# Reading a minibinder interface on a GIT1 C-terminal domain

A lone arginine stands out among the mostly nonpolar side chains of this helical binding site. It belongs to the target, the ARF GTPase-activating protein GIT1 C-terminal domain-containing protein from Brugia timori. None of the binders here has been made or tested; structures and binding effects alike are computed.

Target sequence, possibly one domain of the protein: MVAILISRILTIIPEERRTPAVETCLQRMSDSTVILSAKCNAPTFSVNDTCAAAFAVANSAKQLLVNVHQF

Starting minibinder, 94 residues: SEEEEVEEVEEEIEEVLEGEDKKIAKKIWKKGKKTQGDFAKKMAKVAKQAKKDPTKPEDFGIEEFFKSGMKTPEDILLALEMILTVVLIVLKSN

That arginine, target R8, forms a salt bridge with binder D21. Helix 5 of the binder lays I76, L77, L80, L84, V87, L88 and L91 along the target's nonpolar surface, flanked by helix 2, helix 4 and a loop. Each variant is built on the running best and compared with it, and its substitutions carry forward only if predicted binding improves.

## Helix 4 and the start of helix 5

Is the E63G variant a stronger or weaker binder than the starting design?

Prediction: Neither, about on par with it. In binder helix 4, E63 rests against target F55, which glycine hardly reaches. Binder F60 meanwhile gains contact with target A58 and K62. The glutamate's contact seems either dispensable or compensated, and the starting design remains the running best.

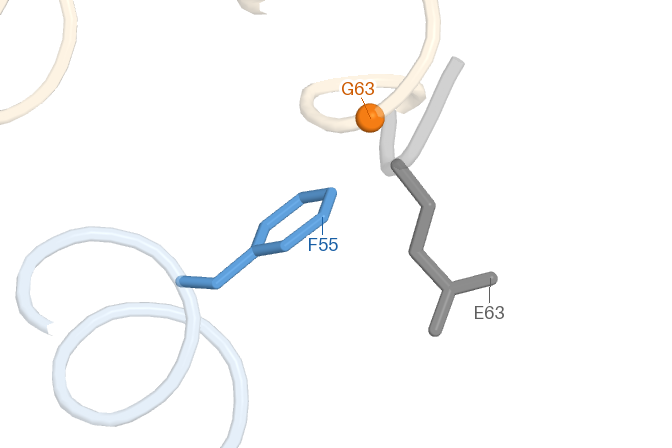
E63G beside target F55, with the old side chain in gray, the new in orange and target residues in blue. Dashes in these pictures mark polar contacts in a single prediction; only those that persist from model to model count as bonds in the text.

What verdict describes the binding consequence of the L77K variant?

Prediction: Improvement. Binder L77, in helix 5, touches target L36 and C40; lysine keeps C40 and trades L36 for V2. Elsewhere, binder F60 meets target K62, and binder E81 gains a hydrogen bond to the backbone of target M1. Lysine's long hydrocarbon stem may preserve nonpolar contact while its neighbors settle more favorably. L77K carries forward.

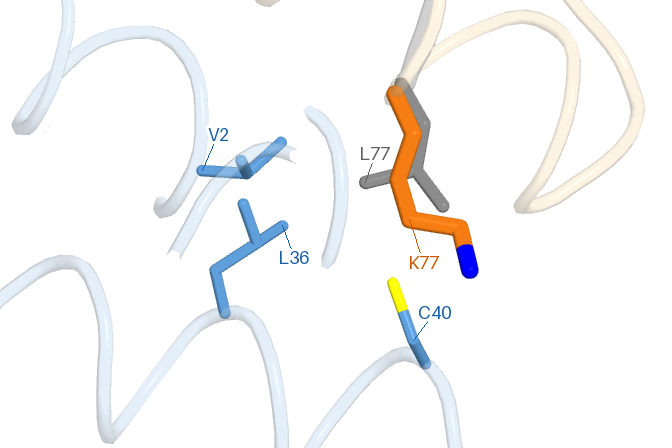
L77K with target V2, L36 and C40.

Does F60D/I76M do anything to binding at all?

Prediction: Yes, it weakens it. In the binder's loop, D60 replaces phenylalanine's packing against target K62 with a salt bridge. In helix 5, M76 touches target F45, T50 and C51, just as isoleucine does. Binder T55 and P57 lose target H69 and V66, respectively. A charge pair may be a poor replacement for the ring, but this variant cannot separate the two substitutions. Neither is kept.

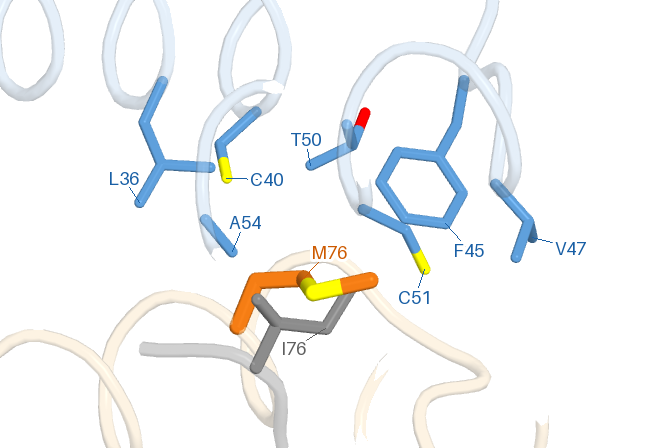
I76M among target L36, C40, F45, V47, T50, C51 and A54.

## Along helix 5 and beside the target's first helix

Does the E81R/V90P variant gain or lose affinity compared with the running best?

Prediction: Neither; affinity is conserved. Binder R81 stays against target M1, V2 and L5 but lacks glutamate's hydrogen bonds to the backbone of M1 and V2. Binder P90 retains valine's contact with target L65. Proline usually disrupts a helix, though it may cost less this near the end of helix 5. The pair is tolerated but not adopted.

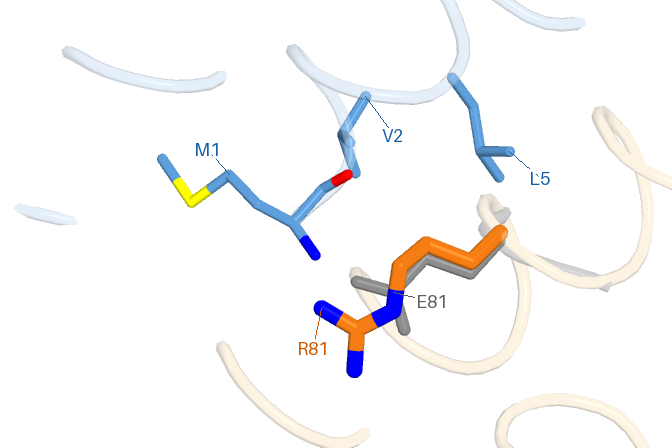
E81R beside target M1, V2 and L5.

Does L84K reduce the binder's affinity for the target?

Prediction: Yes, affinity seems to decrease. Midway along helix 5, binder L84 nestles against target L5, I6 and I9. Lysine loses I9, reaches target V2 and M29, and forms a hydrogen bond to target T33. Burying a charge among nonpolar side chains probably costs more than that bond repays. Leucine stays.

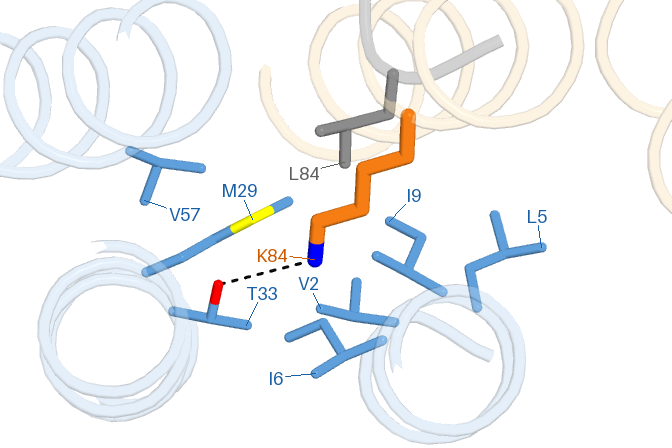
L84K among target V2, L5, I6, I9, M29, T33 and V57.

Is the E74D variant a stronger or weaker binder than the running best?

Prediction: Neither, the two are about level. Binder position 74, early in helix 5, makes no lasting contact with the target as either glutamate or aspartate. Shortening the side chain while keeping its charge plausibly leaves the interface undisturbed. E74D is set aside.

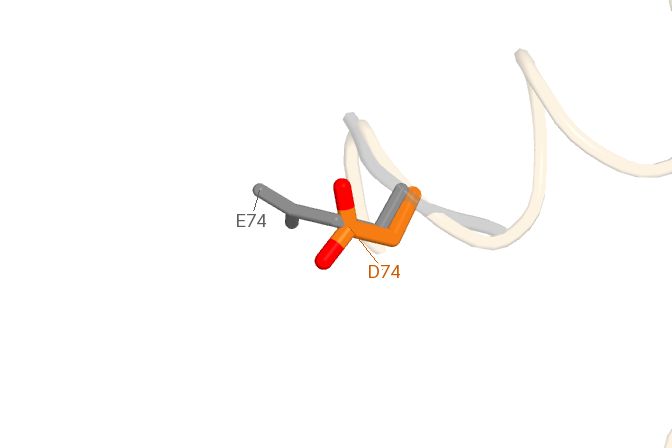
E74D, with no target residue near enough to draw.

What is the binding consequence of the I24V variant?

Prediction: None. From helix 2, binder I24 only grazes target M1, I4 and L5, while the smaller valine settles against M1. Both side chains are branched and nonpolar, and either seems adequate at this edge of the site. The running best keeps isoleucine.

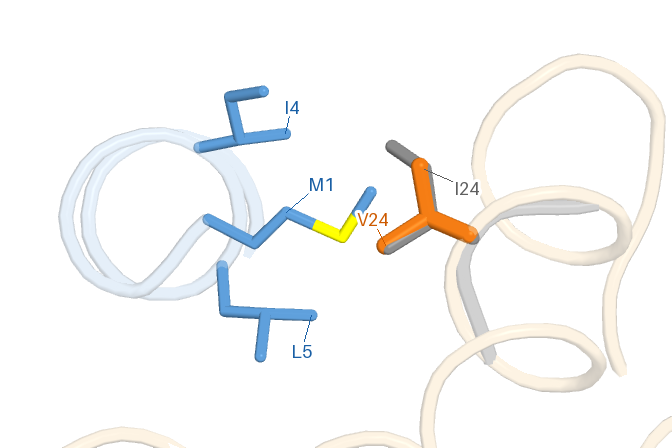
I24V near target M1, I4 and L5.

## Against the target's middle and last helices

Does L80W have any effect on binding?

Prediction: Yes, it weakens it. Binder L80, in helix 5, fits against target V2, A54, V57 and A58. Tryptophan leaves the alanines and extends to target S32, T33, L36 and S37, while binder I76, K77 and E81 lose contact with target C51, V2 and M1, respectively. The bulky ring probably pushes its neighbors out of place. L80W is dropped.

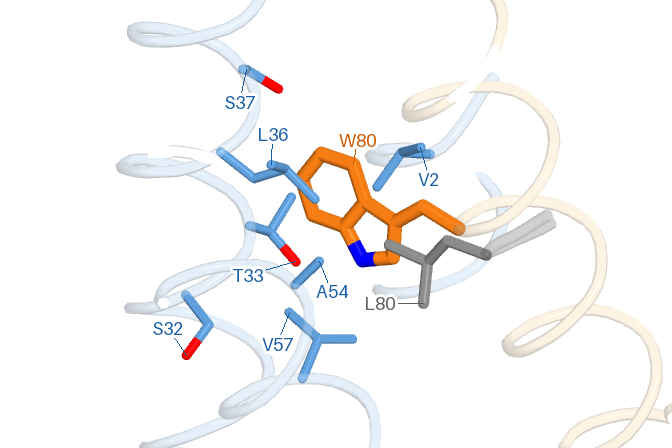
L80W among target V2, S32, T33, L36, S37, A54 and V57.

Compared with the running best, does the F66V variant gain or lose affinity?

Prediction: It gains affinity. Binder position 66, in helix 4, touches target C51 with either side chain, so the direct contact does not explain the gain. Elsewhere, binder P57, I62 and L84 pick up target L65, A54 and V2, respectively, while binder I76 and K77 give up some contact. A smaller nonpolar residue may let the helices seat better. F66V joins L77K in the running best.

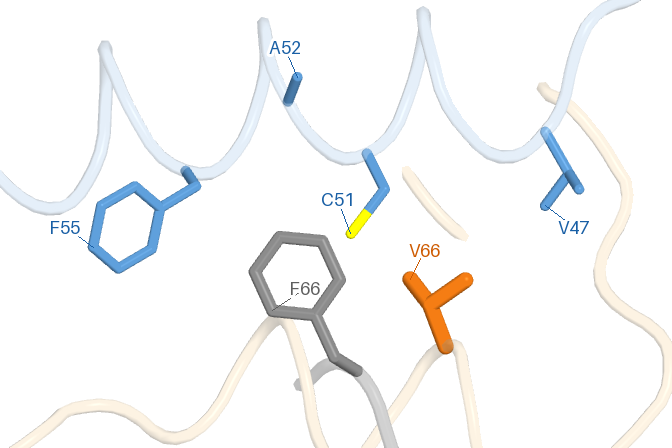
F66V with target V47, C51, A52 and F55.

Does I76Y reduce affinity for the target?

Prediction: Yes, affinity appears to fall. Near the start of helix 5, binder I76 now rests on target T50, and tyrosine adds target F45, C51 and A54. However, binder L80 loses target A54 and A58. The larger ring may win its contacts at the expense of the central fit. Isoleucine stays.

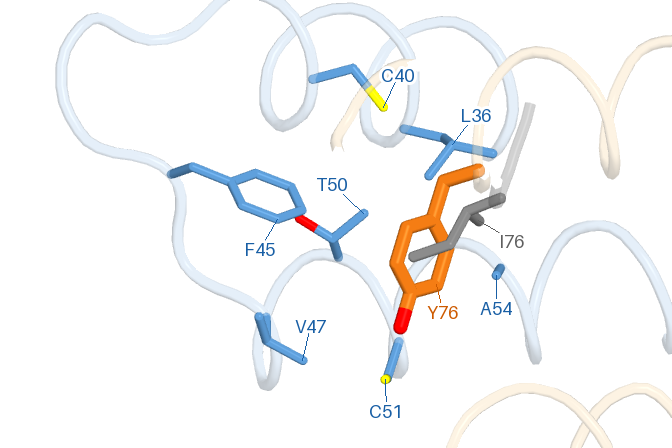
I76Y among target L36, C40, F45, V47, T50, C51 and A54.

## The end of helix 5 and the neighboring loop

Is the L91F variant a stronger or weaker binder than the running best?

Prediction: Weaker. Late in helix 5, binder L91 lies among target I9, I12, I13, L65 and V68. Phenylalanine keeps these and adds target L64 and H69, but binder V87 loses target A61 and binder L88 loses target I12. The rigid ring appears to crowd a space that leucine already fills. L91F is not kept.

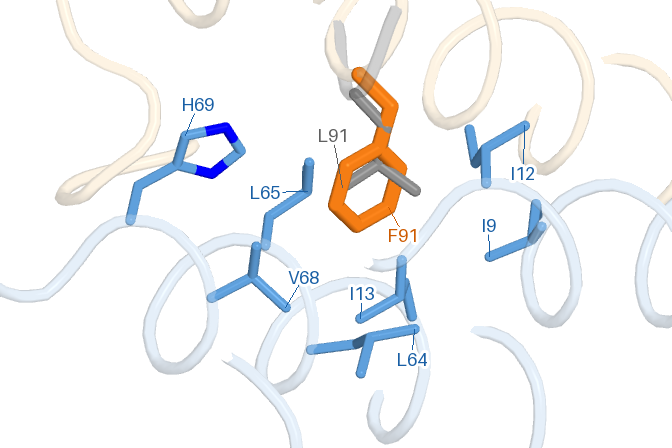
L91F among target I9, I12, I13, L64, L65, V68 and H69.

Which verdict sums up the effect of K92V on binding?

Prediction: None. At the end of helix 5, binder K92 leans on target I12, which valine only brushes. Neither lysine's reach nor its positive charge seems to matter much at this rim position. The running best is unchanged.

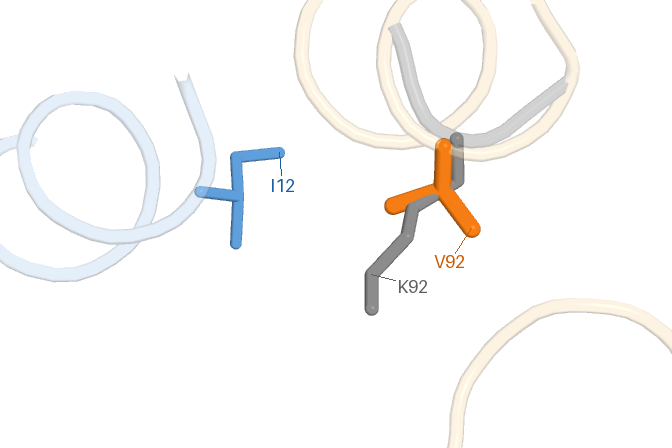
K92V beside target I12.

Does F60E do anything to binding?

Prediction: Yes, it weakens it greatly. From the loop, binder F60 lies against target A58 and K62, whereas glutamate finds no stable partner. Binder P57, I62 and L84 also lose target L65, A54 and V2, respectively, and a new salt bridge from binder D59 to target K62 does not rescue the variant. The ring probably anchors the loop by covering alanine's methyl group and lysine's hydrocarbon stem. Phenylalanine stays.

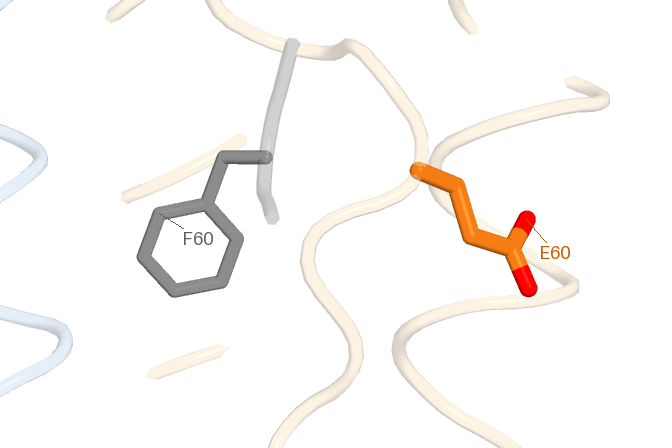
F60E, with the old binder laid onto the new pose and no target residue near enough to draw.

Does the L88I variant gain or lose affinity relative to the running best?

Prediction: Neither; affinity holds. Binder L88, in helix 5, contacts target I9 and I12. Isoleucine keeps these and adds target L5, while binder L84 loses target I9 and binder E81 loses its hydrogen bond to target M1. Similar size and nonpolar character likely make the isomers interchangeable here. L88I is not carried forward.

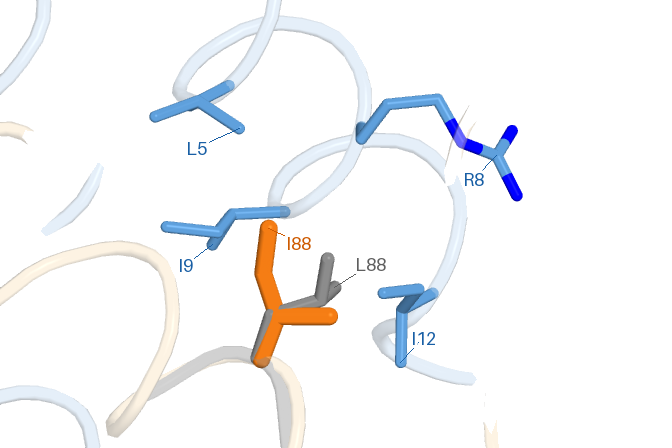
L88I with target L5, R8, I9 and I12.

Does L91I lower the binder's affinity for the target?

Prediction: No, affinity seems steady. Binder I91 retains target I12, I13 and L65 but gives up leucine's contacts with target I9 and V68. Read alongside L91F, this suggests that the position tolerates a reshaped aliphatic side chain more readily than a larger aromatic one. Leucine remains in the running best.

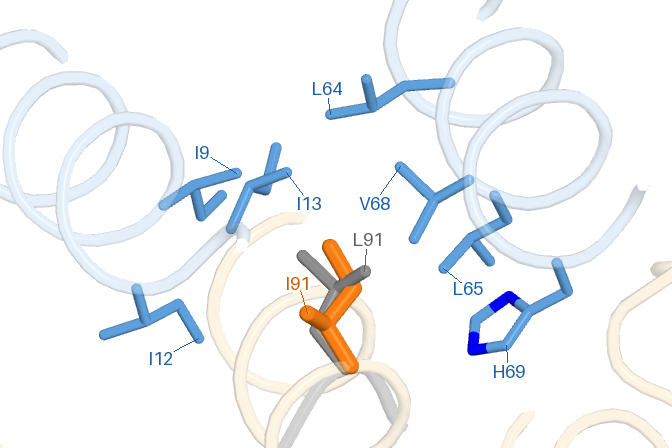
L91I among target I9, I12, I13, L64, L65, V68 and H69.

## The loop and the center of the interface

Is the F60A/L80F variant a stronger or weaker binder than the running best?

Prediction: Much weaker. In the binder's loop, alanine loses the hold that F60 has on target A58 and K62. In helix 5, F80 keeps target V2 and V57 but exchanges target A54 and A58 for L36. F60E and L80W suggest that both removing the loop's ring and adding central bulk could hurt, though their shares here are unknown. Both substitutions are dropped.

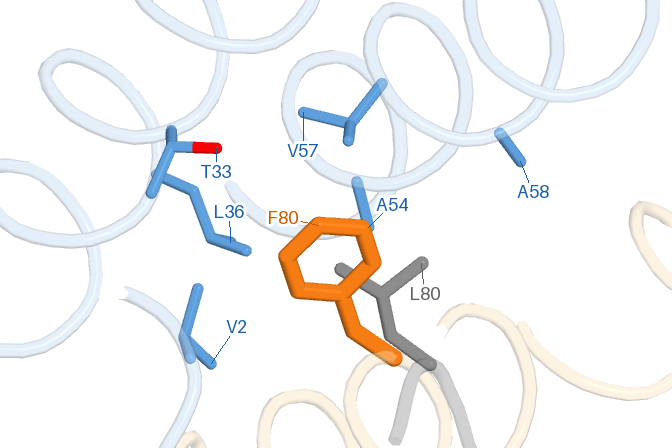
L80F among target V2, T33, L36, A54, V57 and A58.

What is the binding consequence of the E58K/L80I variant?

Prediction: Improvement. Binder loop position 58 only skims target K62, whether as glutamate or lysine. Binder I80 keeps leucine's contacts with target V2, A54 and V57 and trades target A58 for L36, while binder I62 picks up A58. Isoleucine may improve the fit by changing shape without adding volume, but the charge reversal could also contribute, and neither substitution is tried alone. Both carry forward.

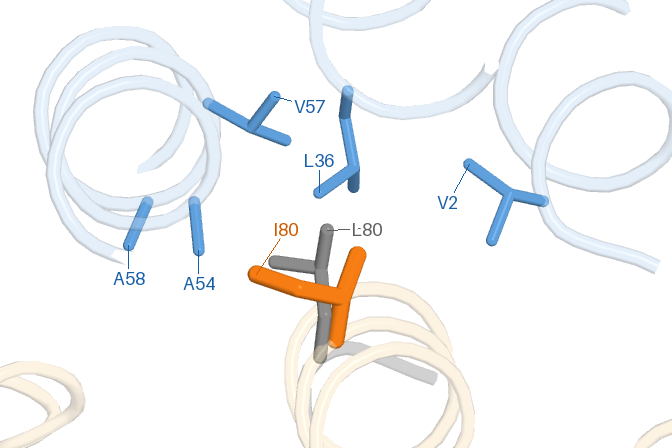
L80I among target V2, L36, A54, V57 and A58.

## The whole interface

The best design overall carries E58K/F66V/L77K/L80I. It is predicted to bind far better than the starting design, and its interface is modelled with confidence.

Final sequence: SEEEEVEEVEEEIEEVLEGEDKKIAKKIWKKGKKTQGDFAKKMAKVAKQAKKDPTKPKDFGIEEFVKSGMKTPEDIKLAIEMILTVVLIVLKSN

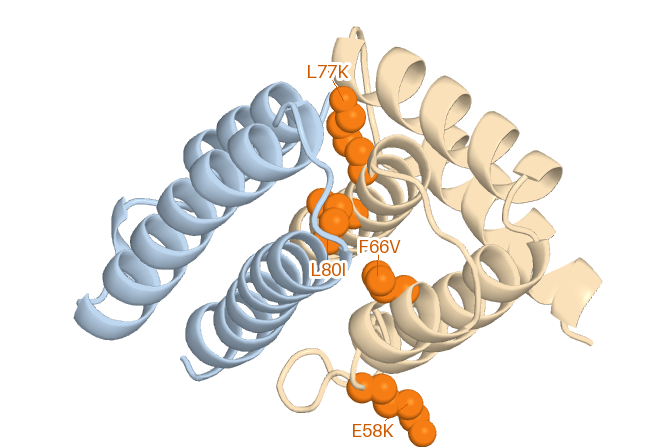
The final complex, with the target in pale blue, the binder in pale orange and side chains that differ from the start as orange spheres.

The predictions favor a stripe of medium-sized aliphatic side chains on binder helix 5. I80 sits against target V2, L36, A54 and V57, L84 against the target's first helix, and L91 between its first and last helices. Leucine and isoleucine serve about equally at binder positions 88 and 91. Beside the stripe, the favored design keeps aromatic F60 over target A58 and K62, a compact V66 at target C51, and K77 near target V2. Binder positions 24, 63, 74 and 92 seem indifferent to the substitutions tried.

The predictions disfavor aromatic bulk at binder positions 76, 80 and 91, a buried charge at 84, and loss of the ring at 60, even when a new hydrogen bond or salt bridge appears. This target seems to want nonpolar side chains that fill their own space and leave their neighbors' contacts intact.